# Mutating a minibinder against a Lecanoromycetidae N-acetyltransferase domain-containing protein

Target: MISPIPRNDSAIRTRRLLLRAAQESDLIPLHELFSDEDVMRYCLLQTATYLHGMLASPANGSLDFVLVLVSPSSPTDPDADPPRGKVIGKAGIWSLSNSEIGFLLHRDVWGEGYMAEALTALLGPNGVFWKRGVEGVVADVDPRNEGSMGILRRFGFVETGREDRTFETHLGWCDSVYLELRSRLAKQES

Starting binder, 92 residues: MKFDLSEHEKVDFKGSEALRNFKKRMFELAKKLEKTGDMEEYQEEALAALRETKEKVADNPELADQLLMFRILFVLQVYYEWKKAKREEAAQ

Predicted starting complex, target first:
């Protein structure tokens, strides 16, 4: 059995966000996020599957994070309880077998740079994914989702393929653009 | 208010007293919520029941998965029923 990771080692603090593993009290906030039609416009929703995956994973084995909006003045003391705040989204690797990322943000906080802040902490030069040995990540995004396409390109994802009519939502058929970002650390020789 | 939880009544946790007790407790809490309308209290008490049961099944991954999936579906159905009742009250 793998020992639990200490609380301060399992959470990531940015200027405005706490990125942490999902916990049981997040069930209703996460359901509200996954139920918003505008947030999920281009996503195949498997709400119970997403919730089960996020809630079942141990904190140290999960690379899929809840985004909590916190006060910049909140304590950073490693011995203190994590800051309280509002769940505003999720970001991380939702499919470990495929190394596929997903990210969603509550529509009320779009346009404030929160997802870019979170993804910098995960995918930036010193990002948590690379430090934890992730060699690369992929994404599957409908090209009409200009927000997601733009942020993925900003982080250096490159397109690896496309496929039409790969999934259906309540709004009709969607397409897939497949993208990849590889760790520079994974290319180094030992 | 009255909740339709009939699909969850059919769930049978043969072979696990812990999961049967959890199911019983969750139905008791839902009945209490029907009377009080207090979703915050419901969530606190349901989380406490979940944590207690997780300790009892911690060494059995299959039971832990069953517990988590039942909890997710049950709480979401309760939440749906509670929201529906609140909307109907507001429409009066």
């Amino acid at each position: 059995m793998i020992s639990p990771i200490p609380r301060n080692d399992s959470a990531i603090r940015t200027r405005r966000l706490l990125l942490r593993a999902a916990q049981e009290s997040d069930l209703i906030p996460l359901h509200e996020l996954f139920s918003d039609e505008d947030v999920m416009r281009y996503c195949l929703l498997q709400t119970a599957t997403y919730l089960h995956g996020m809630l079942a994973s141990p904190a140290n084995g999960s690379l899929d994070f809840v985004l909590v909006l916190v006060s910049p003045s909140s304590p950073t003391d490693p011995d203190a309880d994590p800051p309280r705040g509002k769940v505003i989204g999720k970001a991380g690797i939702w499919s470990l077998s495929n190394s596929e990322i997903g990210f969603l943000l509550h529509r009320d906080v779009w346009g404030e740079g929160y997802m870019a802040e979170a993804l910098t902490a995960l995918l930036g030069p010193n990002g948590v994914f690379w430090k934890r040995g992730v060699e690369g990540v992929v994404a599957d995004v409908d090209p009409r989702n200009e927000g997601s396409m733009g942020i993925l390109r900003r982080f250096g994802f490159v397109e690896t393929g496309r496929e039409d009519r790969t999934f259906e939502t309540h709004l009709g058929w969607c397409d897939s653009v497949y993208l990849e970002l590889r760790s520079r650390l994974a290319k180094q020789e030992s | 208010m009255k909740f339709d939880l009939s699909e969850h009544e059919k769930v049978d946790f043969k072979g696990s007293e812990a999961l049967r007790n959890f199911k019983k407790r969750m139905f008791e809490l839902a009945k209490k919520l029907e009377k009080t309308g207090d979703m915050e209290e419901y969530q606190e008490e349901a989380l406490a029941a979940l944590r207690e049961t997780k300790e009892k099944v911690a060494d059995n991954p299959e039971l832990a998965d069953q517990l988590l999936m039942f909890r997710i579906l049950f709480v979401l159905q309760v939440y749906y029923e509670w929201k529906k009742a609140k909307r109907e009250e507001a429409a009066q």

The site is helical. Binder helix 4 lies along target Leu27, His31, Leu51, His52 and Leu55, while helix 3 meets target Glu24, Ser25 and Ile28. Binder Lys54 and Lys83 form salt bridges with target Glu24 and Glu32, respectively.

All structures are predicted, and each outcome reflects how a model scores the interface, with nothing measured. Every step mutates the best binder so far, called the reference.

## Step 1: L76T

The calculation strongly disfavors L76T. Binder Leu76 rests on target Leu27 and His31, whereas the threonine variant cannot be placed reliably. Lost hydrophobic surface may matter in this background. The starting design remains the reference.

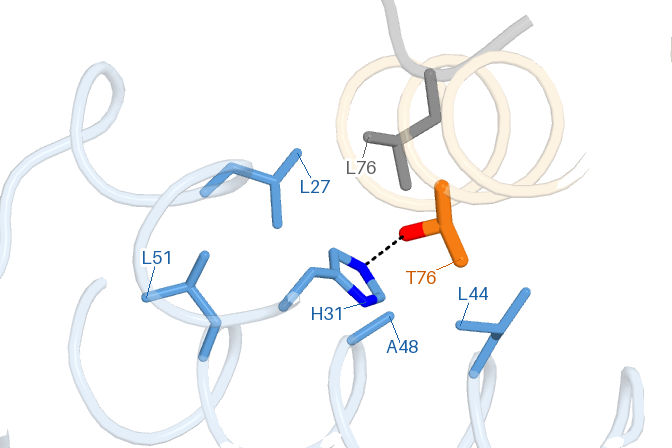
L76T near target Leu27, His31 and Leu51, with the old side chain gray, the new one orange and target residues blue. Only one of the repeated predictions is pictured each time, with dashes for its possible hydrogen bonds; a bond that most other predictions lack is treated as absent in the text.

## Step 2: Y80D

With Y80D, the modelled interface improves. Binder Tyr80 makes no consistent contact, but aspartate sits against target His31 and hydrogen-bonds to it. A short carboxylate is a good partner for an imidazole, which plausibly explains the gain. This variant becomes the reference.

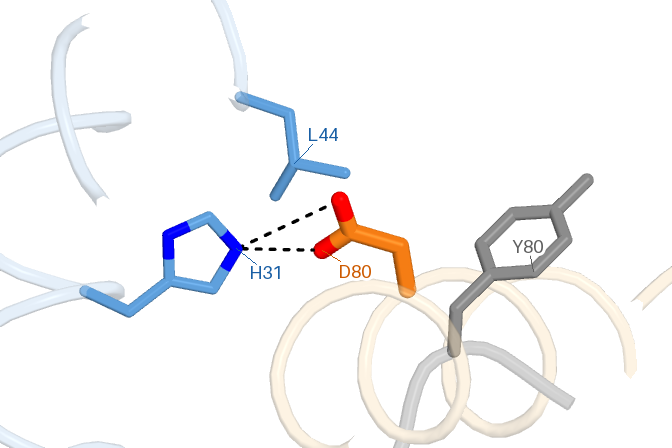
Y80D with target His31 and Leu44.

## Step 3: Q43F

Q43F is inferior by the score and is dropped. On helix 3, Gln43 touches target Ile28, while phenylalanine finds no lasting partner. Binder Leu47 also loses target Ser25, and Arg71 loses its packing and backbone hydrogen bond with target Glu24, suggesting that the ring unsettles this edge.

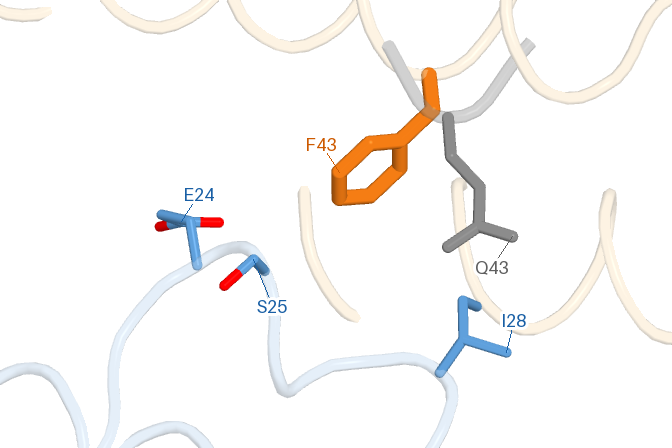
Q43F with target Glu24, Ser25 and Ile28.

## Step 4: R25K

R25K leaves the score essentially unchanged. This binder position is on helix 2, and neither positively charged side chain engages the target. The reference keeps arginine.

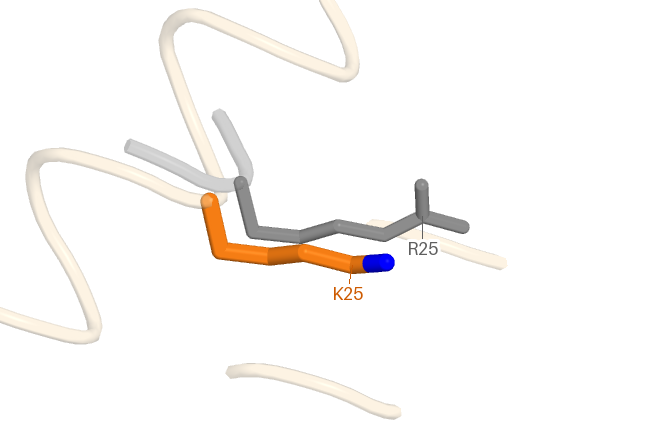
R25K, with no target residue near enough to draw.

## Step 5: Y79K

The modelled interface deteriorates sharply with Y79K, which is discarded. Binder Tyr79 covers target Ile28, His31 and Glu32 and hydrogen-bonds to Glu32. Lysine yields no trustworthy pose. It could in principle pair with the glutamate, but probably cannot replace the ring's broad surface.

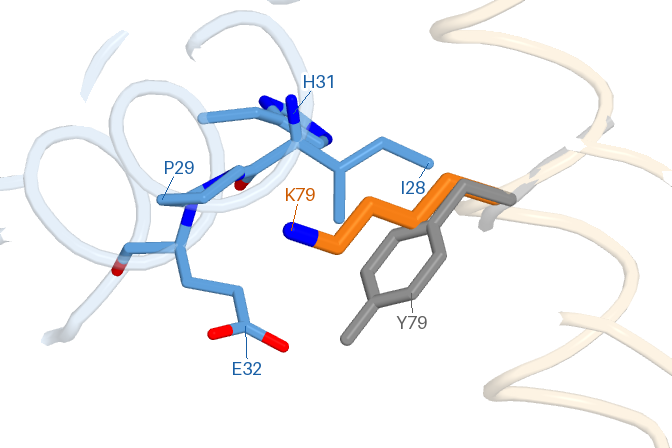
Y79K laid onto the earlier design's pose, with target Ile28, His31 and Glu32.

## Step 6: Q43D, K54E and L68F

Q43D, K54E and L68F together are far inferior by the score, with no dependable pose, and none is kept. In the reference, Gln43 meets target Ile28, Lys54 pairs with target Glu24, and Leu68 fits against target His52, Leu55 and Ala56. Charge repulsion from K54E is one suspect, but the effects cannot be separated.

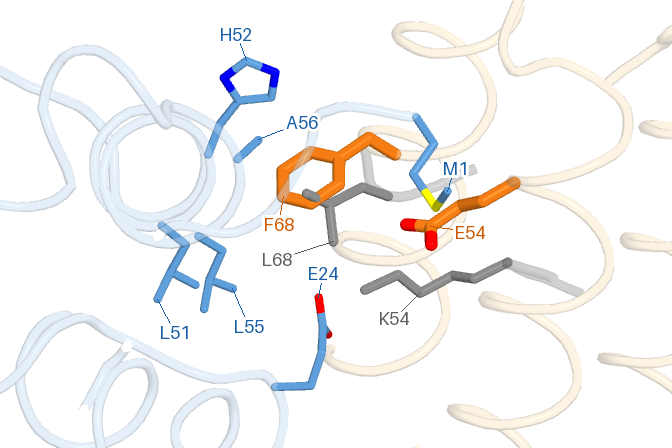
L68F and K54E with target Glu24, His52, Leu55 and Ala56.

## Step 7: L73F

The calculation is about indifferent to L73F. Binder Leu73 reaches target Leu45 and Ala48; phenylalanine retains only Ala48. Binder Ile72 also loses target Ala48, and Leu76 loses target Leu44, so these contacts appear dispensable here. Leucine stays.

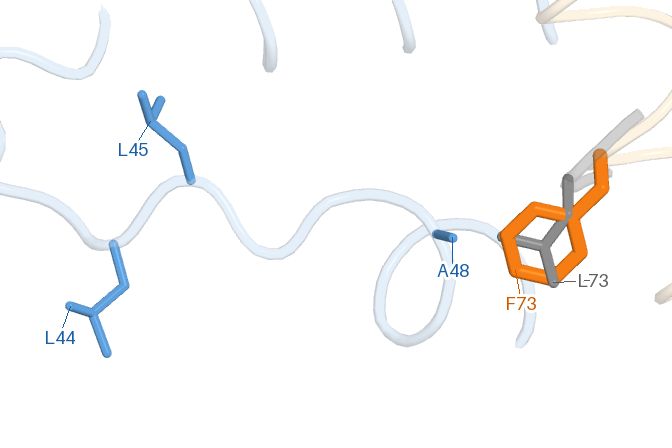
L73F with target Leu44, Leu45 and Ala48.

## Step 8: L47S, L68N and I72W

The combination of L47S, L68N and I72W is heavily disfavored and is set aside. Binder Leu47 normally lies on target Glu24 and Ser25, while Leu68 and Ile72 share the patch around target His52 and Leu55. No convincing complex emerges. Making two leucines polar could weaken packing, and tryptophan could crowd it, but none is tested alone.

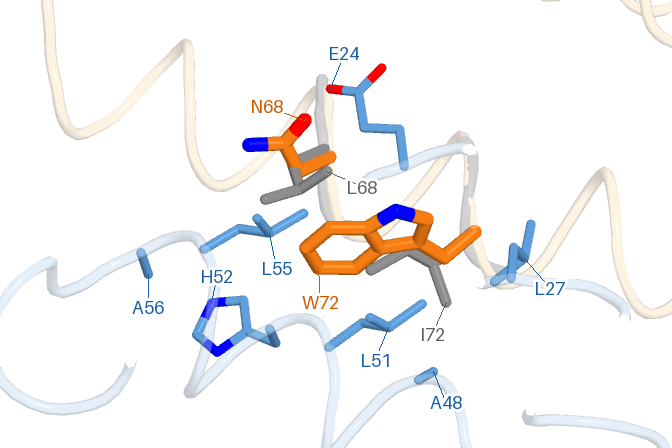
I72W and L68N with target Leu27, Leu51, His52 and Leu55.

## Step 9: K83H

K83H makes the modelled interface deteriorate, so lysine stays. In this reference, binder Lys83 no longer holds its starting salt bridge, and histidine has no steady partner either. Binder Leu47 loses target Ser25 and Arg71 loses target Glu24, though the contacts do not explain why.

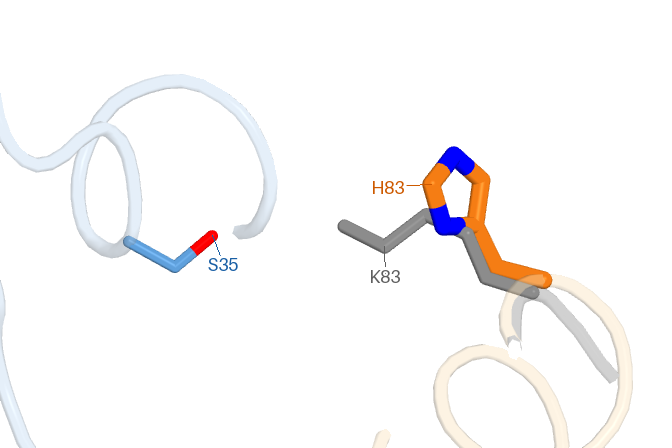
K83H with target Ser35.

## Step 10: K54E, D65N and R71Q

By the score, K54E with D65N and R71Q is much inferior. In the reference, which stands, Lys54 and Arg71 hold target Glu24, and Asp65 hydrogen-bonds to target His52. The variant has no reliable pose. Removing two positive charges near Glu24 while adding a negative one is a plausible cause, though unproven.

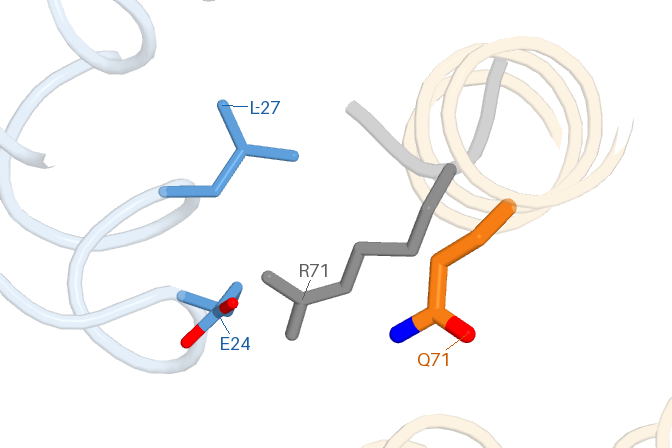
R71Q with target Glu24 and Leu27.

## Step 11: D65E, Q77K and K83A

The calculation disfavors D65E, Q77K and K83A together. Binder Glu65 keeps the hydrogen bond to target His52 and adds packing, Lys77 leans on target Leu44 where glutamine only grazes it, and position 83 stays unengaged. Binder Arg71 trades packing on target Glu24 for a salt bridge. These mostly added contacts do not explain the decline, and the set is dropped.

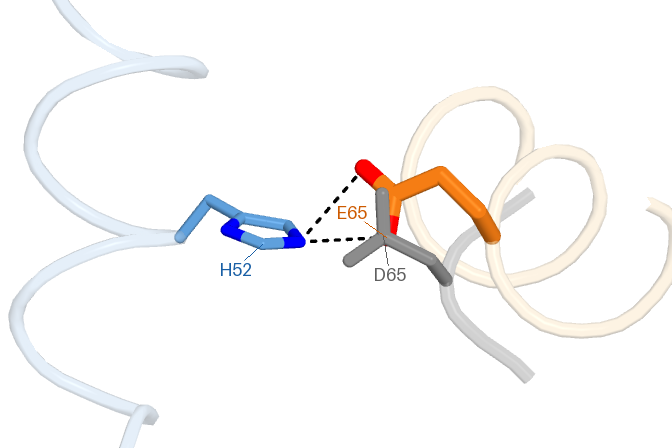
D65E with target His52.

## Step 12: I72L, L73W and L76M

With I72L, L73W and L76M, the modelled interface deteriorates. Binder position 72 gives up target Ala48 and Leu55, Trp73 loses both of leucine's partners, and Met76 retains only target His31. Binder Leu68 also leaves target Leu55. All three replacements are hydrophobic, so shape seems to matter beyond greasiness. None carries forward.

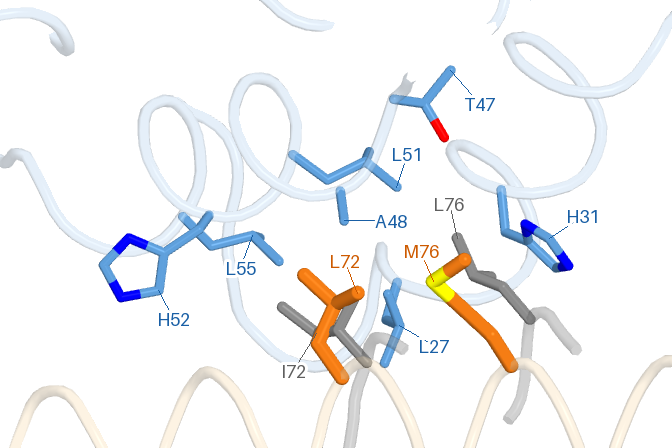
I72L and L76M with target Leu27, His31, Leu51 and Leu55.

## Step 13: M39Y

M39Y is inferior by the score and is not kept. Both methionine and tyrosine merely brush target Ile28, but binder Gln43, Leu47 and Leu68 lose target Ile28, Ser25 and Ala56, respectively. The ring on helix 3 may shift how the binder sits.

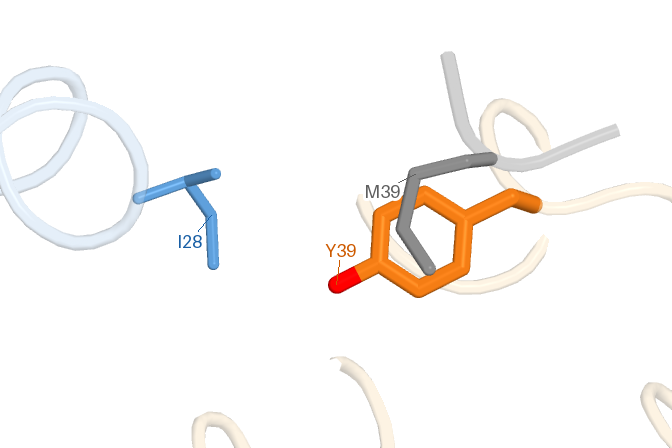
M39Y with target Ile28.

## Step 14: K35N, Q43F and L76T

K35N, Q43F and L76T together are far superior by the score, giving a new reference. Binder position 35, on helix 2, has no steady contact before or after. Phe43 now spans target Ser25, Leu27 and Ile28, where glutamine reaches only Ile28. Thr76 keeps target Leu27 and His31 but releases Leu44 and Thr47. Binder Ile72 loses target Leu27, and Leu73 loses target Ala48.

Both Q43F and L76T are disfavored singly, although L76T is tested alone only before Asp80 arrives. Perhaps the smaller threonine lets the binder settle so that the ring fits. This step cannot divide the credit.

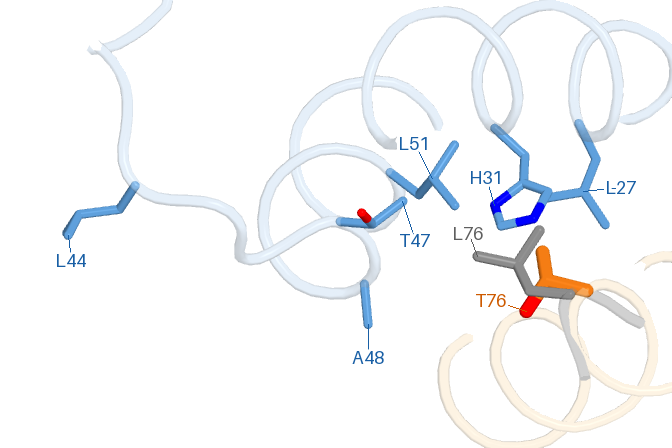
L76T with target Leu27, His31, Leu44 and Thr47.

## Step 15: D65S, M69T and Y79I

The calculation strongly disfavors D65S, M69T and Y79I as a set, and the reference holds. Binder Asp65 and Met69 ordinarily engage target His52, and Tyr79 bonds to target Glu32. With all three shortened, the pose becomes uncertain. Losing tyrosine echoes step 5, but may not be the whole cause.

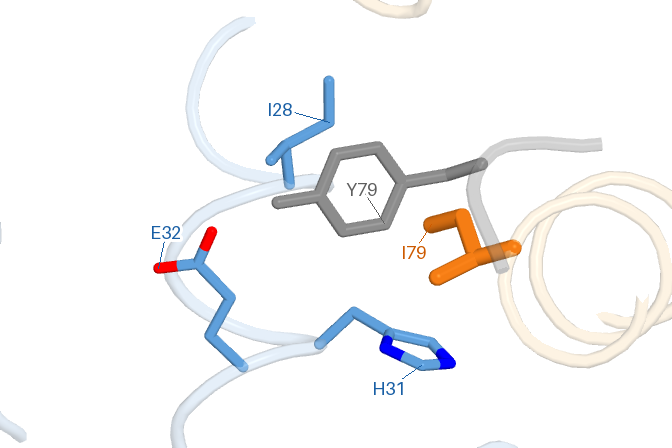
Y79I with target Ile28, His31 and Glu32.

## Step 16: T76L

Reverting with T76L makes the modelled interface deteriorate greatly. Leucine regains target Leu44, binder Met69 picks up target Ala48 and Thr49, and Arg71 gains a salt bridge to target Glu24. However, Arg71 loses its backbone hydrogen bond there, Phe43 loses target Ile28, and Leu47 loses target Ser25.

This isolates threonine as important in the present background, and it stays. The result fits the idea that bulk at position 76 keeps Phe43 from seating.

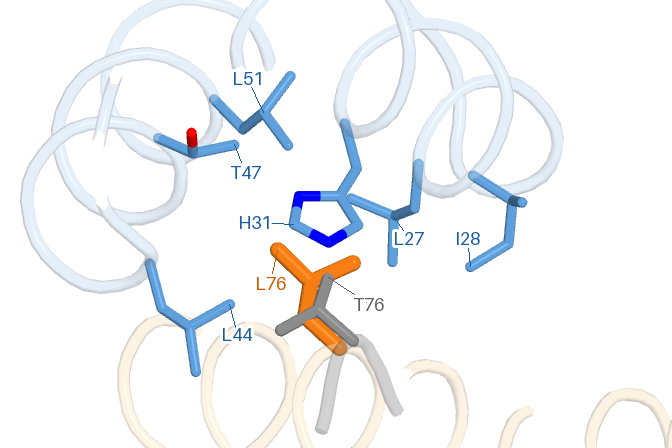
T76L with target Leu27, Ile28, His31 and Leu44.

## Step 17: R71Q

R71Q scores about level with the reference, which keeps arginine. Binder Arg71 touches target Glu24 and Leu27 and hydrogen-bonds to the Glu24 backbone. Glutamine only skims Leu27, while binder Ile72 regains that residue, possibly compensating. This points toward the other mutations, or the combination, in step 10, although the background differs.

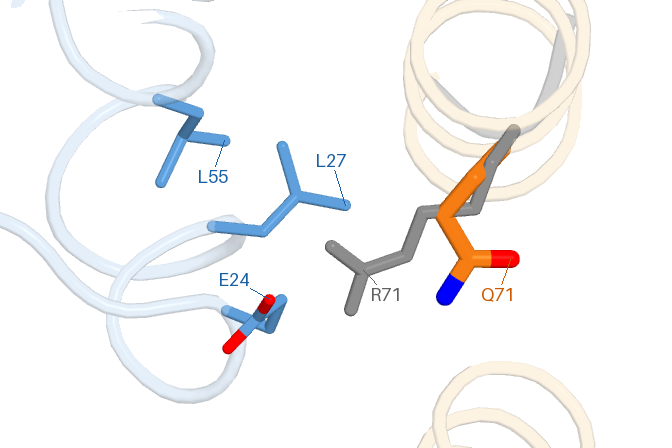
R71Q with target Glu24, Leu27 and Leu55.

## What the target wants from a binder

The best design comes from step 14 and carries K35N, Q43F, L76T and Y80D. It is far superior to the start by the score, with a confidently predicted interface.

Final binder: MKFDLSEHEKVDFKGSEALRNFKKRMFELAKKLENTGDMEEYFEEALAALRETKEKVADNPELADQLLMFRILFVTQVYDEWKKAKREEAAQ

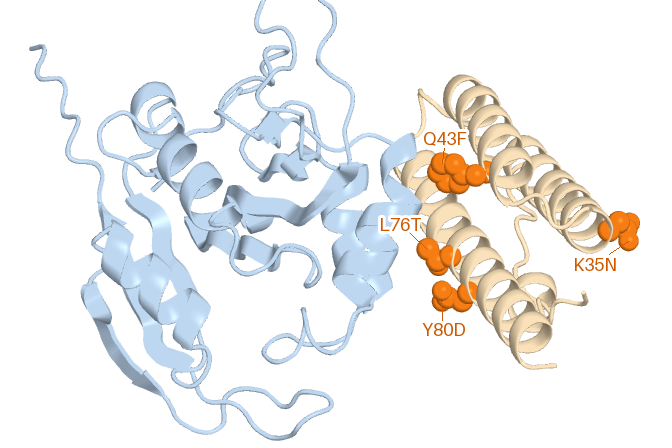
The final complex, with the target pale blue, the binder pale orange and side chains that differ from the start as orange spheres.

The predictions favor aliphatic side chains at binder positions 68, 72 and 75, covering target Leu27, Leu51, His52 and Leu55. Further along helix 4, they favor tyrosine at 79 across target Ile28, His31 and Glu32, and aspartate at 80 for target His31. Phenylalanine at 43 and the small threonine at 76 are favored in each other's company, with Asn35 and Asp80 present.

Binder Leu47, Leu50 and Lys54 surround target Glu24, and Asp65 and Met69 engage target His52, though none is tested singly. Binder positions 25, 71 and 73 tolerate the single substitutions tried.

The calculations argue against replacing Tyr79, adding tyrosine at 39 or histidine at 83, and pairing Phe43 with Leu76. They also disfavor the combinations that reverse the charge at 54 or reshape the hydrophobic face of helix 4. Extra contacts alone do not ensure stronger predicted binding, and a mutation disfavored in one background can be favored in another.